Client: The target is a YwqK family antitoxin from a toxin-antitoxin system of unclassified Nitrosomonadales.

Target sequence, possibly a single domain: MSKQSLFFLLLLHSYLVNAENSNPDFHKETFENGNPKYEISYKNELKHGKEIFWYESGNKKMESHFINGKENGSWKQWYENGQLKLEVLYKNGKENGSWKQWYENGQMKSEVNFINGIKEGIEIVWNKNGTVRSKDEYINGKVIK

Starting minibinder: MSDEEDRDRDDRLTHDEQMEAFRAFMKFFRKTQDARAKGKISEKEAIEMALKYIEEFDRAFDE

Modelled complex:
Amino acid sequence: MSKQSLFFLLLLHSYLVNAENSNPDFHKETFENGNPKYEISYKNELKHGKEIFWYESGNKKMESHFINGKENGSWKQWYENGQLKLEVLYKNGKENGSWKQWYENGQMKSEVNFINGIKEGIEIVWNKNGTVRSKDEYINGKVIK
Amino acid sequence: MSDEEDRDRDDRLTHDEQMEAFRAFMKFFRKTQDARAKGKISEKEAIEMALKYIEEFDRAFDE
Repeated sequence: MSKQSLFFLLLLHSYLVNAENSNPDFHKETFENGNPKYEISYKNELKHGKEIFWYESGNKKMESHFINGKENGSWKQWYENGQLKLEVLYKNGKENGSWKQWYENGQMKSEVNFINGIKEGIEIVWNKNGTVRSKDEYINGKVIK
Repeated sequence: MSDEEDRDRDDRLTHDEQMEAFRAFMKFFRKTQDARAKGKISEKEAIEMALKYIEEFDRAFDE
């Protein structure tokens, strides 16, 4: 086996092993108290996988999902008490699916659907006590009245 | 109008304004990430900018 053939085989083997066993690059930091501050997954210099930020107290603050640098999946934000605050569904960097907000007490604050970045369907906004504040219908991003 | 300014002295955003603020935050977040990917700012700088903007957004988002 020539030296050139062996070198090529080693490069191919390294490539195949890396493709099977490699994880995305993780970049992470902690607060001074040792609690996680952020964790960001990259592939080829683009965000790919999860991006997570935490409160210094140790609870999650924000979590998002990427495919090749574009939001794809859920984008979530929490109050420091651990209650969900905002959830937005994305596909290829555009809102696609539900948009939901909550008050700190866990009551729903608002809900609306998006199709490719445009509101579609019923938007409901609630007061903190759970009563309906407003209800509007959207067709292709425009309020119907 | 001046009456609108008095009502806004609480510095709270309406529902529509909160949604637009979030979309503006996402646009800023993407710009800083693009600048990081192009080598114009470091990852540390991009994260510090994002965290600062999240805190400012949270203040305006919470009534």

Consultant: Every structure and binding effect discussed here is predicted, and none is measured.

Client: What happens with F22M and A37S in the binder?

Consultant: Computed binding goes down, so the starting design remains the incumbent. F22, in helix 2, nestles against target W75, L86, V88 and W99; methionine keeps only W99 and adds Q101. Binder position 37 stays peripheral. Losing the ring may cost packing, but the pose also shifts, which blurs the cause.

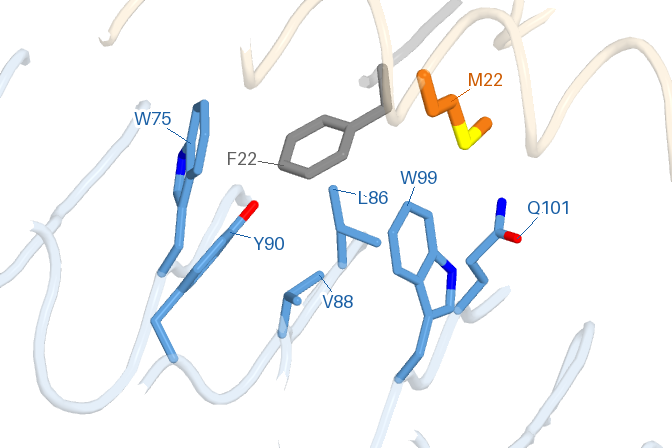
F22M beside target W75, L86, V88 and W99, with the old side chain gray, the new one orange and target residues blue. These views use one predicted model apiece and draw its polar contacts as dashes; some don't hold up in repeat predictions, and the text doesn't count them.

Client: How about I54L with F61L?

Consultant: This variant outperforms in silico and becomes the incumbent. In helix 3, L54 keeps target M62 and also reaches K61, while L61 holds target K85 but gives up Q101. Elsewhere, binder D16 forms a salt bridge with target K119, and binder F57 meets target L86. The leucines may seat the helix better, though neither can be credited alone.

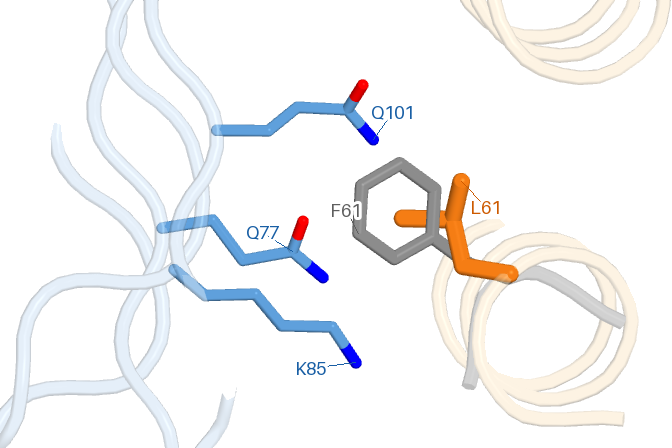
F61L with target Q77, K85 and Q101.

Client: What do L54F and D58P do?

Consultant: They come out behind in the prediction and are dropped. F54 trades target M62 for W75 and Q77. P58 loses the aspartate's hydrogen bond to target Q77 and its salt bridge with K85. Proline also lacks the backbone NH that a helix uses, so it may distort helix 3.

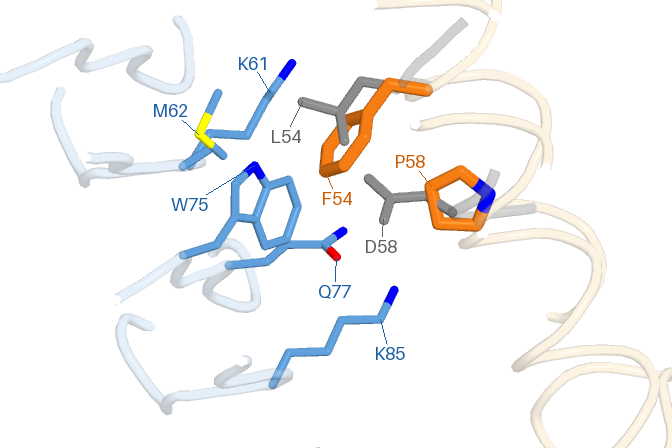
L54F and D58P among target K61, M62, W75, Q77 and K85.

Client: And F22L with L54I?

Consultant: Computed binding goes down sharply, and the incumbent stays. L22 retains target W75, L86 and W99 but falls short of V88. I54 keeps the leucine's partners and adds target F53. Such modest contact changes do not explain so large a drop.

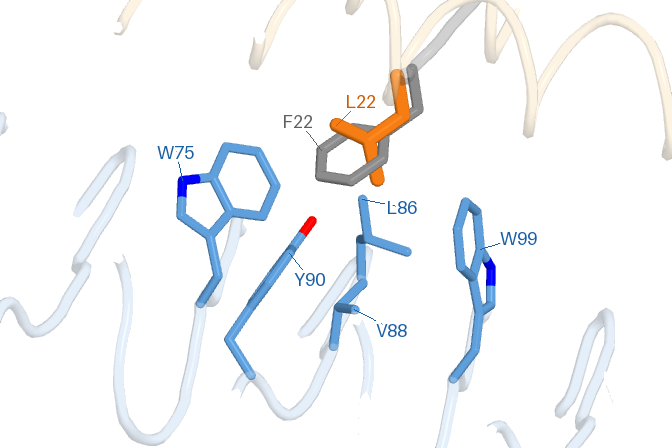
F22L near target W75, L86, V88 and W99.

Client: What about R7T and F22Y?

Consultant: The pair underperforms in silico and is set aside. T7, in helix 1, loses a glancing contact with target R133. Y22 preserves the ring's packing and adds contact with target Y90, including a hydrogen bond. Burying a hydroxyl might cost more than that bond returns, but its effect cannot be separated from that of R7T.

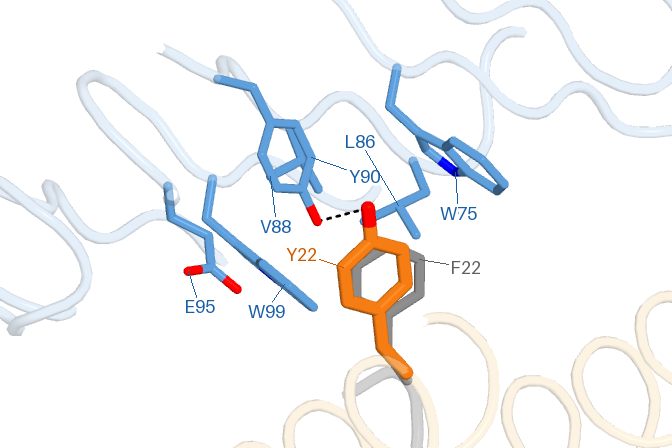
F22Y with target W75, Y90, E95 and W99.

Client: How do H15L and A50D fare?

Consultant: They come out ahead in the prediction, and both carry forward. H15, in helix 2, hydrogen-bonds to target Q101 and E123 and touches V125. Leucine gives up those bonds and lies against target W99, S110, E123 and V125, suggesting that this patch suits a nonpolar side chain. In helix 3, D50 puts a negative charge near target E51, where alanine has no lasting contact. That looks unfavorable, although neither mutation appears alone.

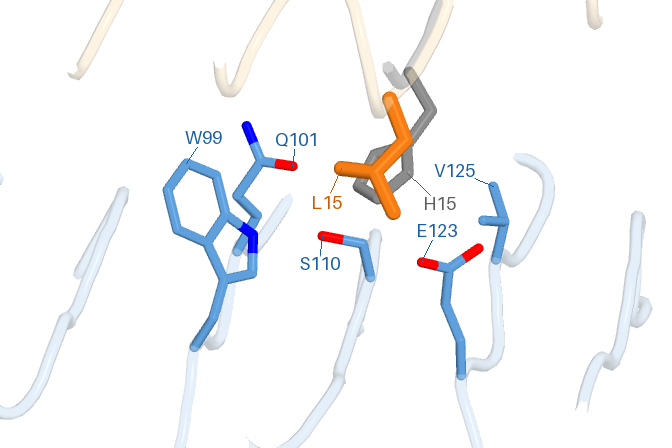
H15L amid target W99, Q101, S110, E123 and V125.

Client: What comes of D11V with F22I?

Consultant: Computed binding goes down, so neither is kept. The binder's loop residue D11 forms salt bridges with target K109 and R133, which valine exchanges for packing against V125 and R133. I22 loses target V88 and Y90, both within the incumbent ring's reach. Either loss could matter.

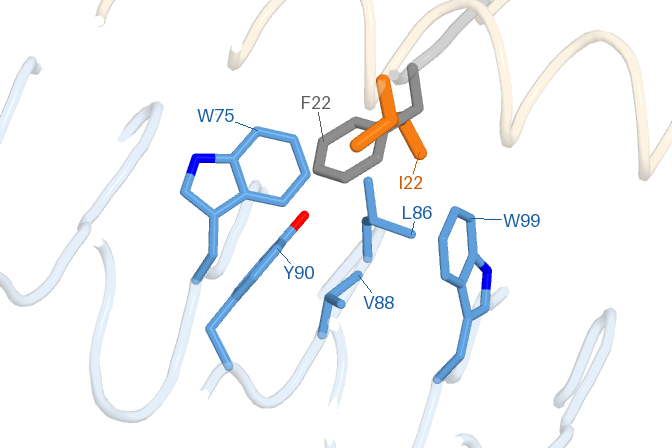
F22I beside target W75, L86, V88, Y90 and W99.

Client: And F22N together with R30H?

Consultant: The variant is about level in the prediction, and the incumbent stands. N22 sheds much of the ring's packing but touches target W99 and hydrogen-bonds to Y90. In helix 2, H30 replaces a salt bridge to target E71 with a hydrogen bond and packing. New contacts elsewhere, such as binder Q33 with target L46, may compensate, but the tolerance for asparagine is not clearly explained.

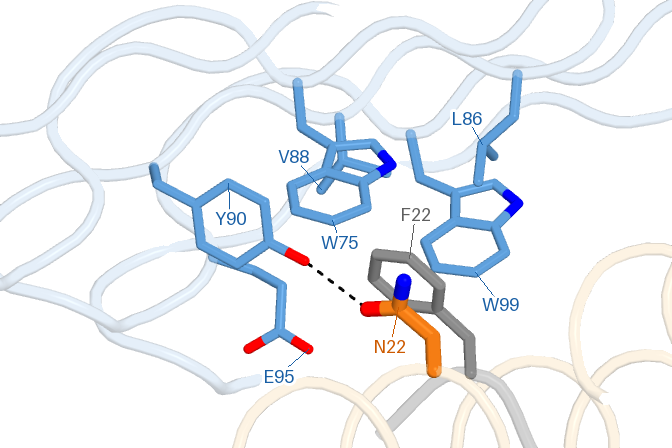
F22N near target W75, Y90, E95 and W99.

Client: What if R30H comes with D10W?

Consultant: That combination underperforms in silico and is discarded. H30 again swaps the salt bridge with target E71 for a hydrogen bond and packing. In helix 1, D10 grazes target R133, whereas tryptophan finds no stable partner. Since R30H also occurs in a level variant, suspicion leans toward D10W, without proof.

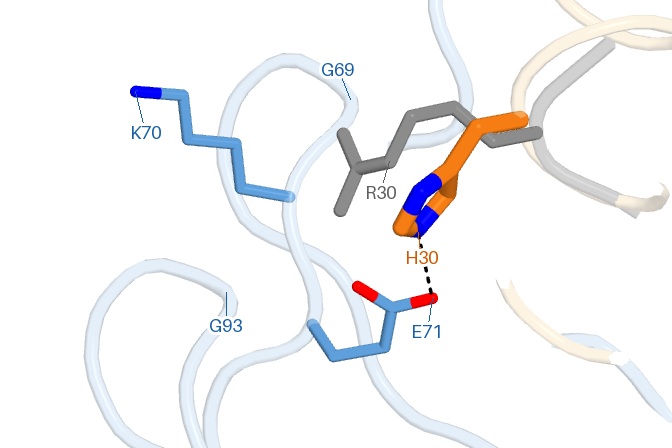
R30H with target G69, K70, E71 and G93.

Client: How does F22I do alongside L54Y?

Consultant: It comes out behind in the prediction, leaving the incumbent in place. I22 again misses target V88 and Y90. Y54 keeps target K61 and M62 and adds a hydrogen bond to Q77, while binder L15 slips off target W99 and V125. The lost packing may outweigh the new bond.

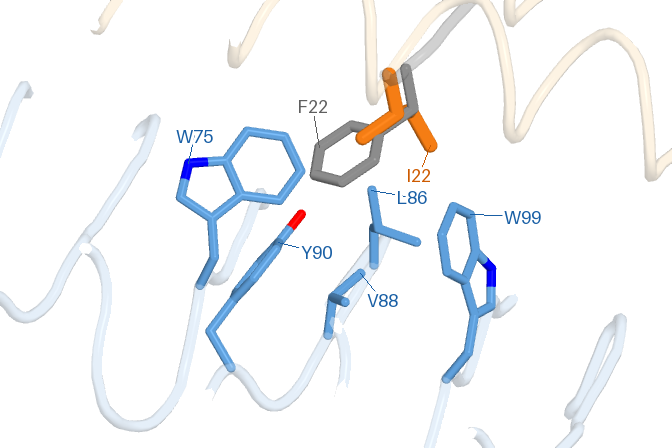
F22I among target W75, L86, V88, Y90 and W99.

Client: What about F22A and L54M?

Consultant: Computed binding goes down, and both are dropped. A22 reaches only target W75 and W99, probably leaving space where the ring sits. M54 adds target F53 to the leucine's partners, but binder L15 again loses target W99 and V125. Extra packing by binder F25 and F57 apparently does not make up the difference.

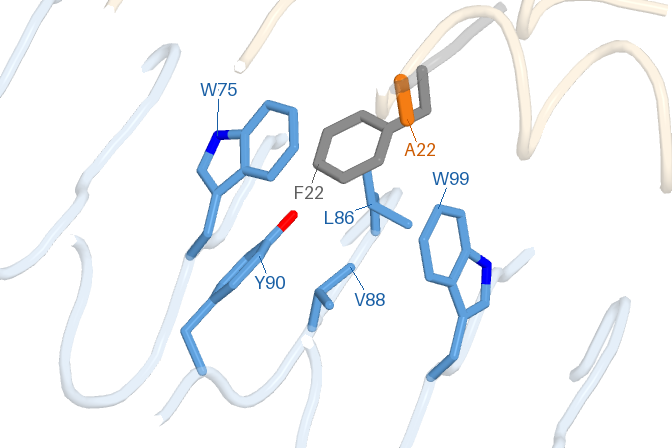
F22A with target W75, L86, V88, Y90 and W99.

Client: What is the effect of R7W with D62N?

Consultant: Computed binding holds about steady, so the incumbent is unchanged. Neither residue at binder position 7 engages the target consistently here. In helix 3, N62 turns a salt bridge with target K85 into a hydrogen bond, suggesting that this charge is dispensable.

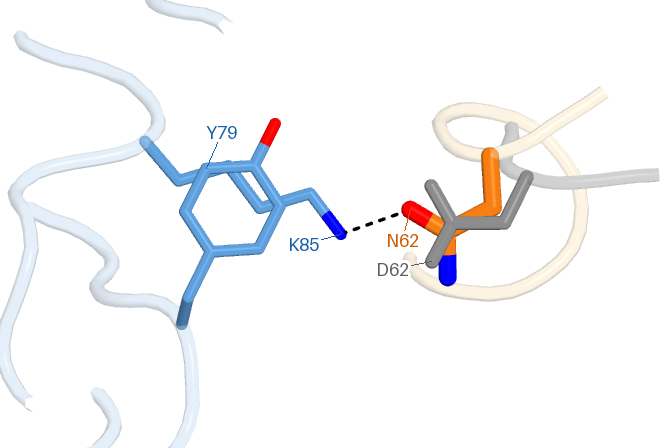
D62N beside target Y79 and K85.

Client: And D10F with R36I?

Consultant: This variant underperforms in silico and is not kept. R36, in helix 2, rests on target Y42 and engages E45 through both a salt bridge and a hydrogen bond to its backbone. Isoleucine loses all of this, and binder E43 loses its hydrogen bond to target Y42. F10 finds no partner. Releasing Y42 could be the cost, as could placing an aromatic at binder position 10.

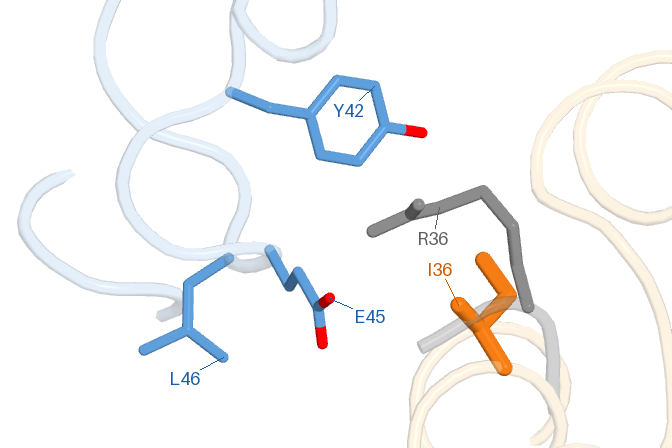
R36I near target Y42, E45 and L46.

Client: What happens with F29M and I47G?

Consultant: Computed binding goes up, making this the incumbent. In helix 2, M29 keeps target M62 but loses the phenylalanine's contacts with E51 and F53. In helix 3, G47 only skims target Y38, I40 and F53, which isoleucine presses against. Meanwhile binder Q33, R36 and K44 gain packing with target G69, E45 and E29, respectively. Less bulk may let the helices settle differently, but the contacts at the mutated positions do not explain the gain.

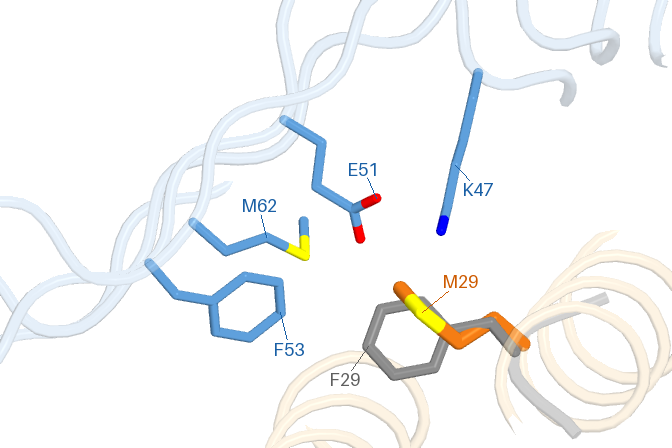
F29M with target K47, E51, F53 and M62.

Client: How about M19I and R36Y?

Consultant: They roughly tie with the incumbent in silico and are not adopted. I19, in helix 2, keeps target W99 and F114 but loses K119. Y36 still lies against target Y42 and E45 without arginine's polar bonds, so packing may be enough there.

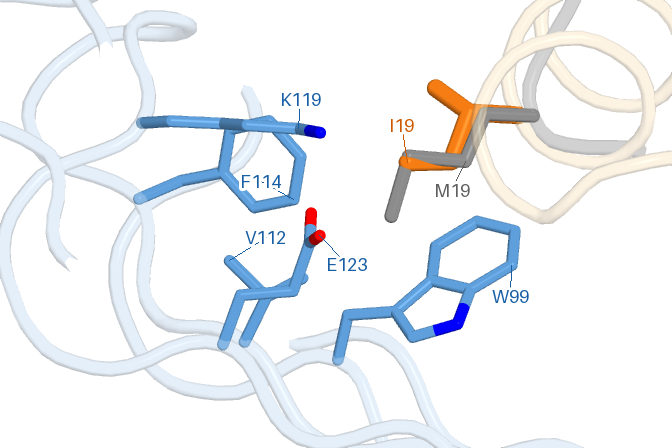
M19I beside target W99, F114 and K119.

Client: And R36Y paired with A21E?

Consultant: The prediction shows little change, and the incumbent stays. Binder position 21, in helix 2, has no regular target partner as alanine or glutamate. Y36 again preserves packing with target Y42 and E45, supporting the idea that the salt bridge is optional.

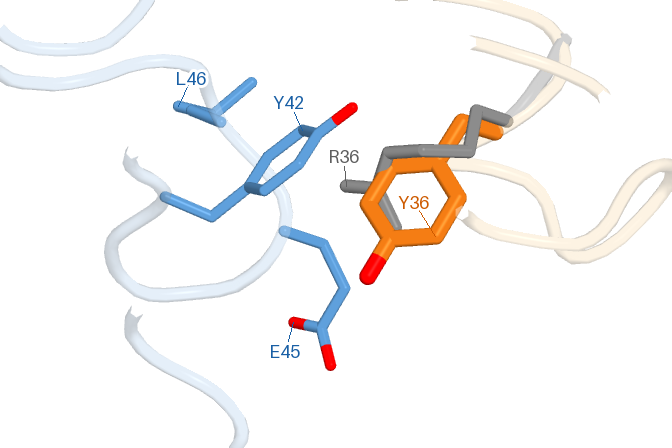
R36Y with target Y42, E45 and L46.

Client: What do M19I and M26V give?

Consultant: Computed binding is about the same, so neither carries forward. I19 again lets go of target K119. M26, in helix 2, lies across target E71, W75 and Y90, while the shorter valine merely brushes E71 and Y90. Binder L54 picks up target W75, which may offset the loss.

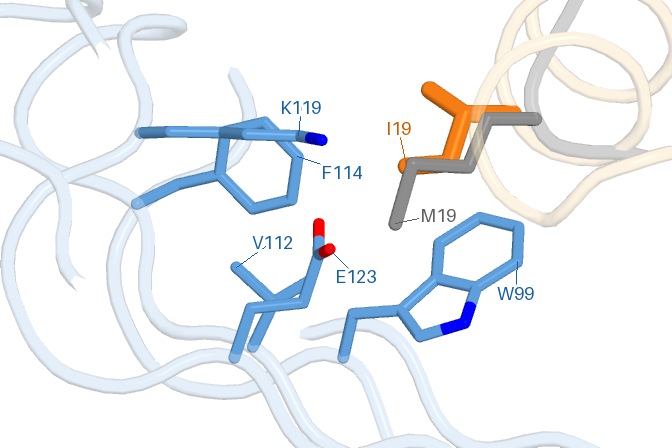
M19I among target W99, V112, F114 and K119.

Client: How do R36L and D62Q fare?

Consultant: They come out roughly even in the prediction, and the incumbent remains. L36 keeps target Y42 while losing E45. Q62 gives up the salt bridge with target K85, perhaps tolerably because binder D58 also pairs with that lysine.

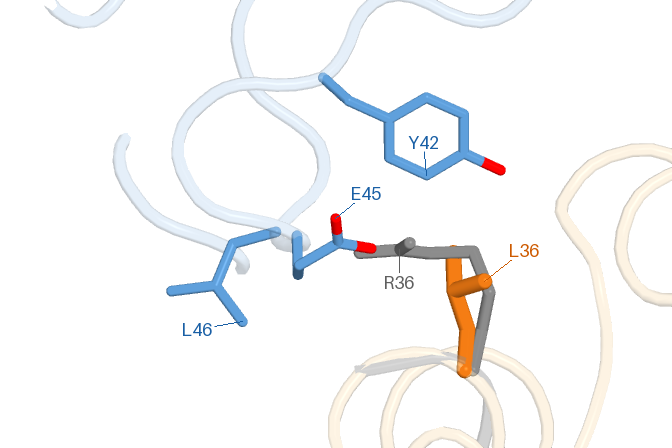
R36L beside target Y42, E45 and L46.

Client: Which design is best overall?

Consultant: The one carrying H15L, F29M, I47G, A50D, I54L and F61L. It comes out far ahead of the start in the prediction, with a confidently modelled interface.

Its sequence: MSDEEDRDRDDRLTLDEQMEAFRAFMKFMRKTQDARAKGKISEKEAGEMDLKYLEEFDRALDE

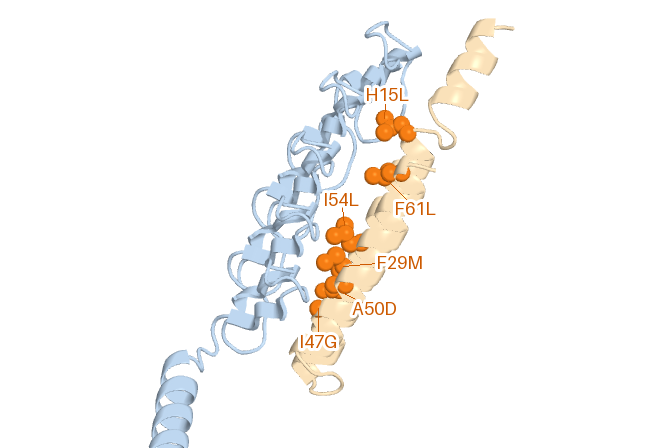
The whole final complex, with the target pale blue, the binder pale orange and side chains that differ from the start as orange spheres.

Client: What does this target want from a binder?

Consultant: The predictions favor two helices laying nonpolar side chains across the target's strands. Binder L15 and M19 cover the area around target W99, binder F22 sits among target W75, L86, V88, Y90 and W99, and binder M29 and L54 meet target M62. Phenylalanine is the best-supported choice at binder position 22: variants with methionine, leucine, isoleucine, tyrosine or alanine fall behind, and only the one with asparagine stays level. Smaller residues at binder positions 29, 47 and 61 accompany gains, although paired mutations leave individual credit uncertain.

Around that core, the favored design matches charges, with binder D11 facing target K109 and R133, binder R23 and R30 facing target E95 and E71, and binder D58 facing target K85. Binder position 36 appears to need a side chain that reaches target Y42, as arginine, tyrosine and leucine do, while position 62 tolerates neutral amides. The predictions argue against variants with proline at binder position 58, valine at 11, or aromatics at 10 or 54.